This binder covers a patch on one face of the target, a response regulator transcription factor from an unclassified Pedobacter. The patch combines a helix bearing S11, D12, I13, S15, I16, L19 and I20 with a loop running through K102, P103, F104 and D105, then L106. It is greasy in the middle, with acidic D10, D12 and D105 around it.

The binder is a minibinder of 90 residues. Its helix 1 and helix 3 lie over the patch, helped by N47 in a loop. Every structure here is a computed model, and every effect comes from comparing the interface scores a structure prediction model gives, not from a measurement.

Each step tests a replacement on the running best, at first the starting design. A step that scores above it becomes the new running best; otherwise nothing is carried forward.

Target sequence: MKRIFVLEKDSDILSIISLILHEEGFVVEGVKTVQELRGLLEKRKPNAILLDVISPYFEEAEFCKSLKSSKISRDIPIIVLSTNNQVKEALAKVCADDVISKPFDLNDLISSVKNQLVA

Starting binder sequence: MSRRERAVLLAVRMFLLIQAIDRNENPEERFEELVEAYDEFVRVSRNEELIEYMDALLRQQIREYRRTYGDRPEGREAEERLERRLEARR

The predicted pose of the binder on its target:
């Protein structure tokens, strides 16, 4: 059973993502802040992390980069969600293993997660 | 069921309907259901960011459906009703 951590500040969008991924058989742990995500990572290692990132200059983007700098987390696949093409392009070069445009459809979300978990 | 929970479930239903439409599964009926779900969703949701999110998704779905199935008449009337609702919210 695969475990997905989801960082999304909008609680309704987080609920939607959680319900979709749960229906696909994933264990989903959703949080709204970088601090909460950091706390989850101290307790257990997920199979993938889904990050909603608004700007390449804010804490979520810096956290994405920091995950790849840490020996504990650098091997965890990171999927970035964003409406911002600059975010998607910038983070694809440094930390994101896949990027998804918002708004996303069901197939884009599920396929990205499943593709990252096929090792 | 709370207003928030109802809005979330309606959004999930819209995602499922979009998936069925993308597969061209009974598109007239699915677009009609999508219009009904959208009307209720806009009525109950207090989250304008979520509404704008769903608006963008539905506009994208209409464009993709037209690109894929172009001149097919199935679902066209209901799709246009959905488009009119989205335009009224701009």
């Amino acid at each position: 059973m695969k475990r997905i951590f989801v960082l999304e500040k909008d609680s309704d969008i987080l609920s939607i993502i959680s319900l979709i991924l749960h229906e696909e058989g994933f264990v989903v742990e959703g949080v709204k802040t970088v601090q909460e995500l950091r706390g989850l990572l101290e307790k257990r290692k997920p199979n993938a992390i889904l990050l909603d990132v608004i700007s390449p200059y804010f804490e979520e983007a810096e956290f994405c980069k920091s995950l790849k700098s840490s020996k504990i987390s650098r091997d965890i696949p990171i999927i970035v969600l964003s409406t911002n093409n600059q975010v998607k392009e910038a983070l694809a070069k440094v930390c994101a293993d896949d990027v998804i445009s918002k708004p996303f459809d069901l197939n884009d979300l599920i396929s990205s997660v499943k593709n990252q978990l096929v090792a | 069921m709370s207003r928030r929970e109802r809005a979330v479930l309606l959004a999930v239903r819209m995602f499922l309907l979009i998936q069925a439409i993308d597969r061209n599964e009974n598109p007239e009926e699915r677009f009609e259901e999508l219009v009904e779900a959208y009307d209720e969703f806009v009525r109950v949701s207090r989250n304008e960011e979520l509404i704008e999110y769903m608006d963008a998704l539905l506009r994208q779905q209409i464009r993709e459906y037209r690109r894929t199935y172009g001149d097919r008449p199935e679902g066209r009337e209901a799709e246009e009703r959905l488009e009119r609702r989205l335009e009224a919210r701009r």

## Step 1: positions 8 and 50

On the binder, V8 in helix 1 rests against the target's D12 and S15, and L50 in helix 3 against D12 and I16. What does V8I/L50F do, with both side chains growing?

Prediction: the pair is far inferior by the score, and the running best stays. The model no longer places the binder with confidence, so there are no new contacts to read. A likely reason is that the added bulk does not fit, but the pair cannot say which residue is at fault.

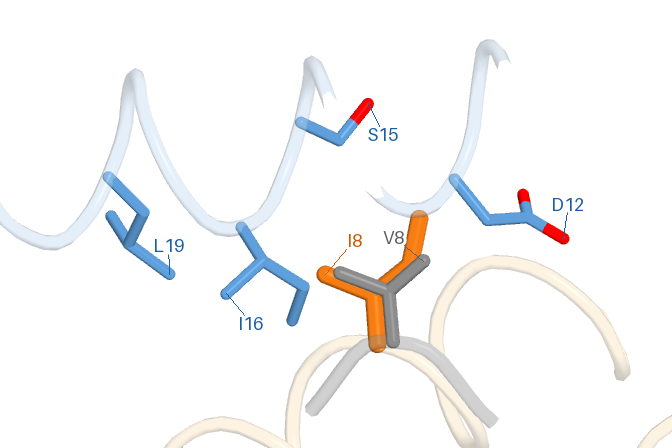
Close-up of V8I, with the old side chain in gray, the new one in orange and the target's D12, S15, I16 and L19 in blue. Here and below, any dashes link polar atoms that lie close in one sampled model; the text follows the consensus of the predictions, so the two can differ.

## Step 2: positions 4 and 53

The binder's R4 forms a salt bridge with the target's D12 and hydrogen bonds to S15 and the backbone of S11. Y53 lies against I13, K102, P103 and F104. How does R4E/Y53F fare?

Prediction: it is disfavored by the calculation, and neither replacement is kept. F53 holds all four of Y53's contacts, while E4 has only a faint contact with D12, and the binder's L50 loses I16. The swap at position 4 probably hurts, since it sets one negative charge facing another.

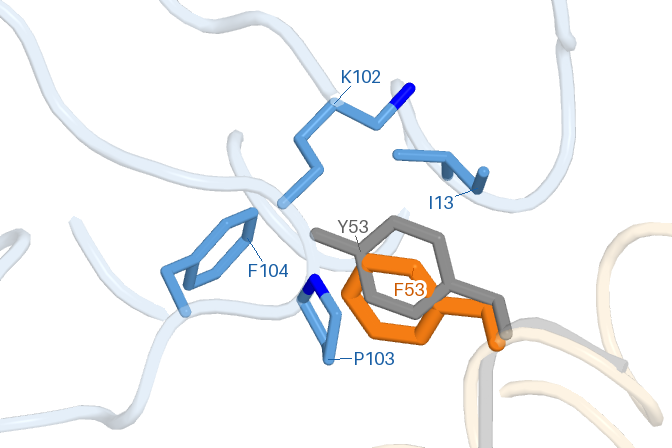
Close-up of Y53F beside the target's I13, K102, P103 and F104.

## Step 3: positions 19 and 47

The binder's Q19 touches the target's L106 and hydrogen-bonds to N107. N47 hydrogen-bonds to D10 and D12. Does Q19L/N47R, which adds a positive charge near two acids, help?

Prediction: predicted binding is weaker, and the running best stands. R47 does form salt bridges with D10 and D12, and L19 reaches L106 and I110. Elsewhere, though, R4 loses the S11 backbone, L50 loses I16 and L57 loses P103. The new charge pairs may cost more than they bring if they disturb their neighbors.

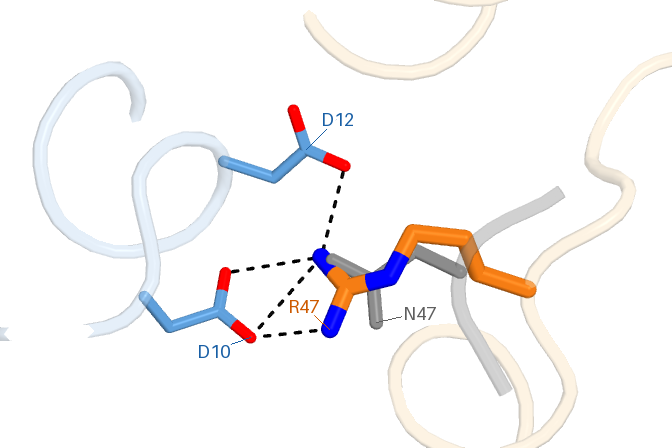
Close-up of N47R beside the target's D10 and D12.

## Step 4: position 8 alone

V8 still sits against the target's D12 and S15. Can the site take a large aromatic ring, V8Y?

Prediction: the variant scores far below the running best, which is unchanged. The model finds no dependable placement for it. Tyrosine is much larger than valine, so crowding is the likely cause.

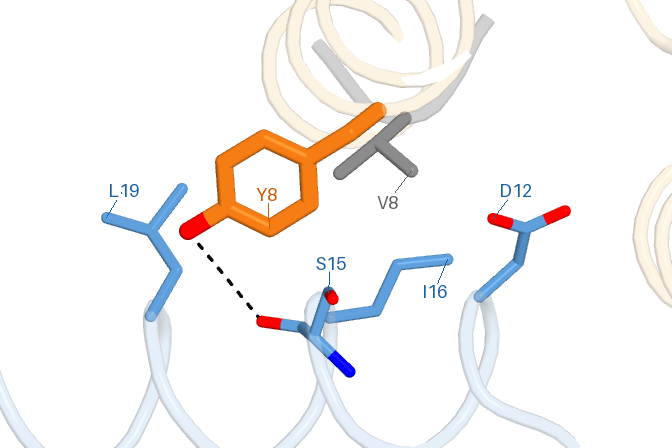
Close-up of V8Y beside the target's D12, S15, I16 and L19.

## Step 5: positions 4 and 57

R4 holds the target's S11, D12 and S15, while the binder's L57, in helix 3, covers P103 and D105. What follows from R4Y/L57I?

Prediction: the predicted effect is strongly negative, and both are dropped. Again the pose is not trustworthy enough to show contacts. Tyrosine lacks the positive charge that pairs with D12, which may be part of the loss; the share owed to L57I is unknown.

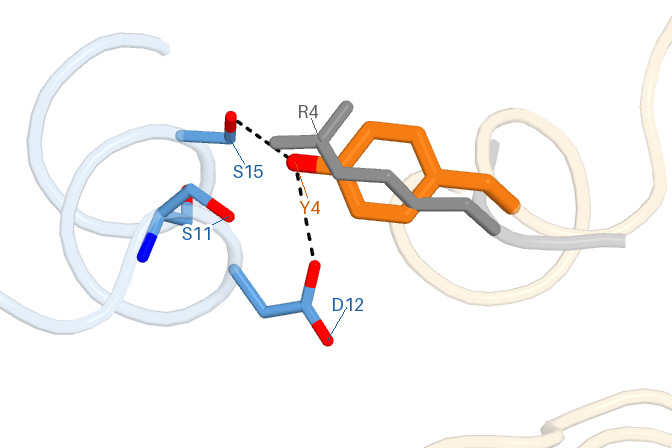
Close-up of R4Y beside the target's S11, D12 and S15.

## Step 6: positions 56 and 57

The binder's A56 touches the target's P103, next to L57 on P103 and D105. Is A56E/L57I an improvement?

Prediction: no, the pair is inferior by the score and is not carried forward. E56 keeps P103, whereas I57 keeps P103 but gives up D105. The different shape of isoleucine may suit this spot less well, though the pair leaves that open.

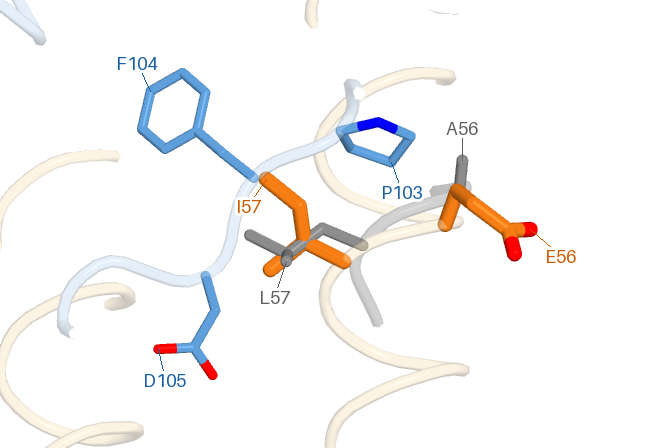
Close-up of L57I and A56E beside the target's P103, F104 and D105.

## Step 7: position 53 alone

Y53 spreads over the target's I13, K102, P103 and F104. What happens when a polar chain without a ring takes its place, Y53Q?

Prediction: this one scores below the running best, which remains. Q53 keeps only weak contact with I13, K102 and P103 and none with F104, and the binder's F15 loses I20. Losing the aromatic ring from a greasy site is the probable reason.

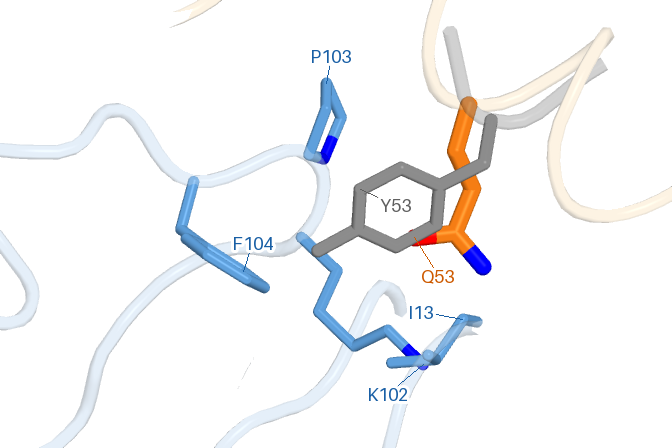
Close-up of Y53Q beside the target's I13, K102, P103 and F104.

## Step 8: positions 15 and 50

The binder's F15 reaches the target's I16, I20 and F104, and L50 meets D12 and I16. How does F15E/L50I do?

Prediction: predicted binding is much weaker, and the running best holds. No reliable pose remains to inspect. A charged glutamate probably sits badly among greasy residues, although L50I could contribute.

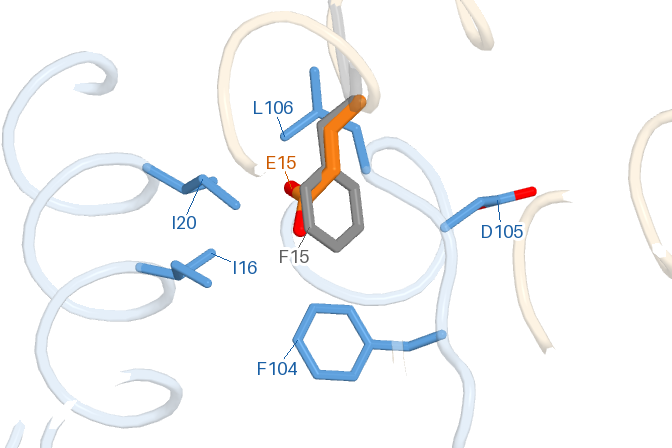
Close-up of F15E, laid onto the earlier design's pose, with the target's I16, I20, F104, D105 and L106.

## Step 9: positions 16 and 56

The binder's L16 only grazes the target's L106, and A56 touches P103. Does L16I/A56E change the picture?

Prediction: it is favored by the calculation, and both replacements enter the running best. I16 has no lasting contact with the target, and E56 still meets P103. These contacts do not explain the gain. Since A56E also appears in the losing pair of step 6, suspicion there shifts toward L57I.

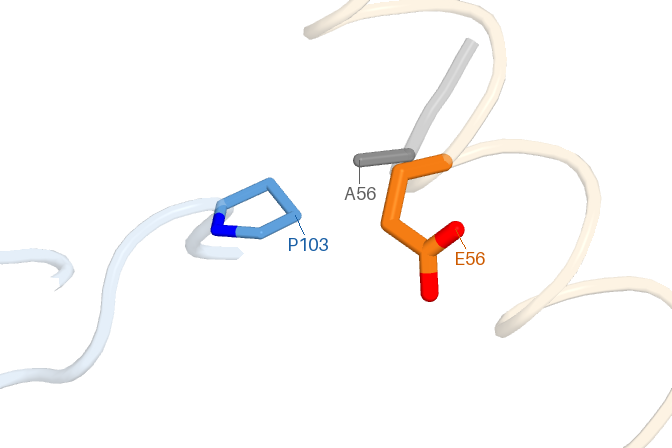
Close-up of A56E beside the target's P103.

## Step 10: positions 4 and 47

R4 still binds the target's S11, D12 and S15, and N47 hydrogen-bonds to D10 and D12. What does R4E/N47Y do?

Prediction: the result is far inferior by the score, so neither is kept. The model cannot settle the complex. Glutamate next to D12 should repel it, a likely cause, while the part played by N47Y stays hidden.

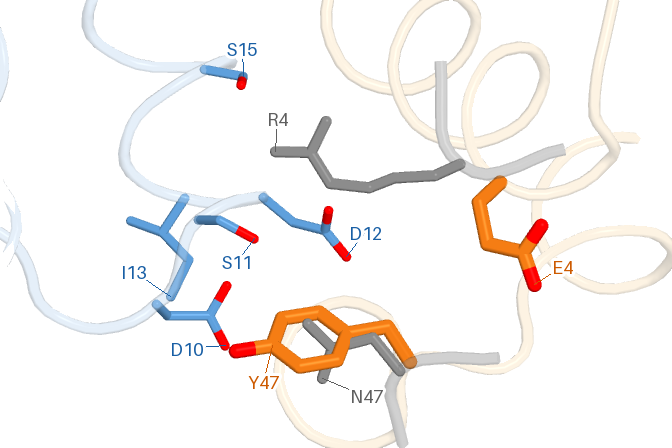
Close-up of R4E and N47Y, laid onto the earlier design's pose, with the target's D10, S11, D12, I13 and S15.

## Step 11: positions 9 and 12

In helix 1 of the binder, L9 brushes the target's L19, and V12 lies against I16 and L19. Can both be enlarged, L9F/V12I?

Prediction: the pair scores far below the running best, which does not change. With no confident placement, contacts offer no explanation. Too much bulk at a close-fitting helix is plausible, but the two are not separated.

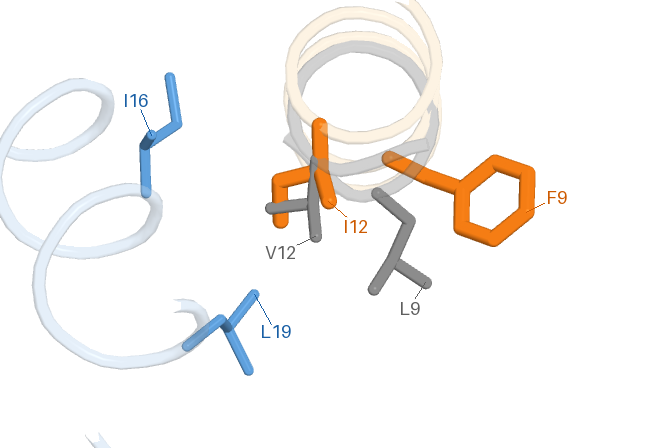
Close-up of V12I and L9F beside the target's I16 and L19.

## Step 12: positions 50 and 61

L50 rests on the target's D12 and I16; the binder's Q61 touches nothing steadily. Does L50V/Q61K gain from a new positive charge?

Prediction: the predicted effect is negative, and the pair is set aside. K61 does form a salt bridge with D105, but V50 makes only slight contacts with D10, D12, I13 and I16. Valine's smaller side chain probably fills the site less well, and the salt bridge does not make up for the pair's loss.

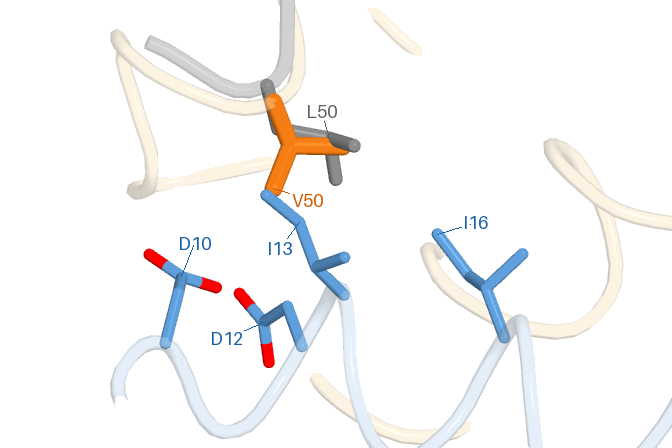
Close-up of L50V beside the target's D10, D12, I13 and I16.

## Step 13: position 53 again, alone

In the running best, Y53 covers the target's K102, P103 and F104 and hydrogen-bonds to the backbone of F104. Is Y53F, which removes the hydroxyl, a loss?

Prediction: on the contrary, it is superior by the score and joins the running best. F53 keeps all three residues without the hydrogen bond, and the binder's Q60 gains P103. A fully greasy ring may simply suit P103 and F104 better. The result also points to R4E as the likelier trouble in step 2.

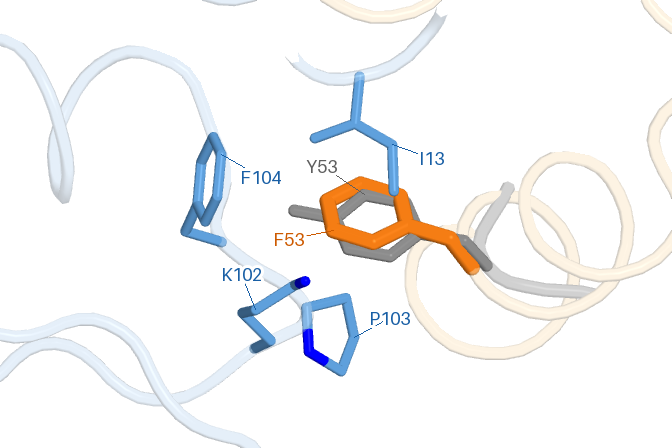
Close-up of Y53F beside the target's I13, K102, P103 and F104.

## Step 14: positions 8 and 15

V8 touches the target's D12 and S15; F15 touches I16, I20, F104, D105 and L106. What comes of V8I/F15L?

Prediction: predicted binding is stronger, and both are carried forward. I8 keeps D12 and S15, but L15 retains only L106, while L50 loses D12 and Q60 loses P103. Fewer contacts with a better score is a result the contacts do not explain.

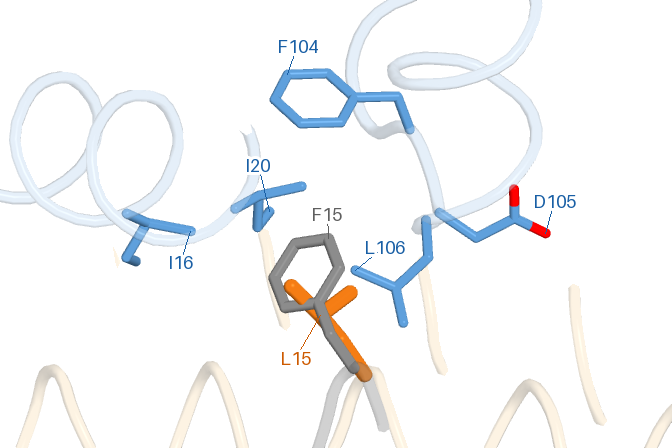
Close-up of F15L beside the target's I16, I20, F104, D105 and L106.

## Step 15: positions 16 and 49

The binder's I16 lightly touches the target's L106, and E49 sits near D10, negative beside negative. Does I16K/E49G relieve this?

Prediction: the score is essentially level, so the running best stays. K16 forms a salt bridge with the target's E23 and lies on L106, and G49 makes no lasting contact. Better charge matching seems to bring no net benefit here, perhaps because both sites lie at the margin.

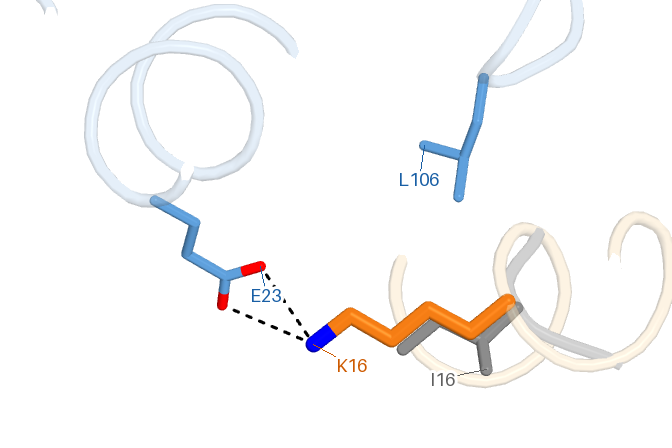
Close-up of I16K beside the target's E23 and L106.

## Step 16: position 19 alone

Q19 now touches only the target's L106. Does Q19D matter?

Prediction: hardly; it scores about even with the running best and is not adopted. D19 has a weaker hold on L106. The contact was small to begin with, which may be why little changes.

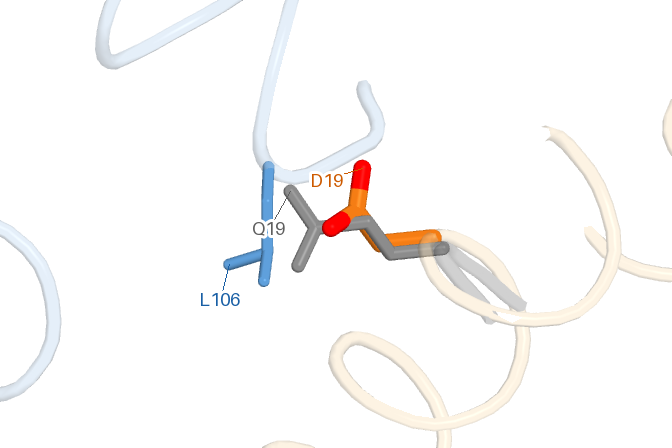
Close-up of Q19D beside the target's L106.

## The best design

The overall best is the design from step 14, carrying V8I, F15L, L16I, Y53F and A56E. It scores far above the start, with a confidently predicted interface.

Final binder sequence: MSRRERAILLAVRMLILIQAIDRNENPEERFEELVEAYDEFVRVSRNEELIEFMDELLRQQIREYRRTYGDRPEGREAEERLERRLEARR

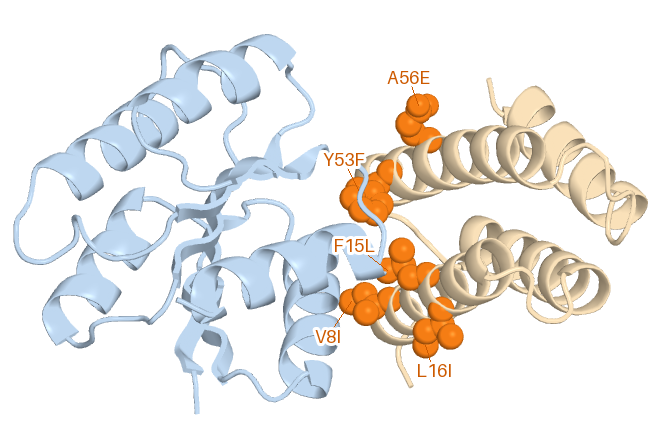
The whole final complex, with the target in pale blue, the binder in pale orange and the side chains that differ from the start as orange spheres.

## What this target wants from a binder

The predictions favor a positive charge at binder position 4, where R4 meets the target's D12, S11 and S15; every variant with glutamate or tyrosine there loses, though always alongside another replacement. Position 53 wants an aromatic ring over K102, P103 and F104, with phenylalanine ahead of tyrosine and glutamine worse, both tested alone.

Position 8 suits a modest branched side chain: isoleucine is accepted in the final design, while tyrosine alone fails badly. Position 15 does well with leucine, and glutamate is best avoided, though both evidence and gain come from pairs. Leucine looks safest at 50 and 57, since each substitute tried there sits in a losing pair. N47, beside D10 and D12, is also best kept, with the same doubt.

Glutamate at 56 is compatible with the best design. Positions 16 and 19 look forgiving at the edge. Above all, a new salt bridge is no guarantee of a better score: here it pays to keep the greasy center well filled and R4 in place before adding charge.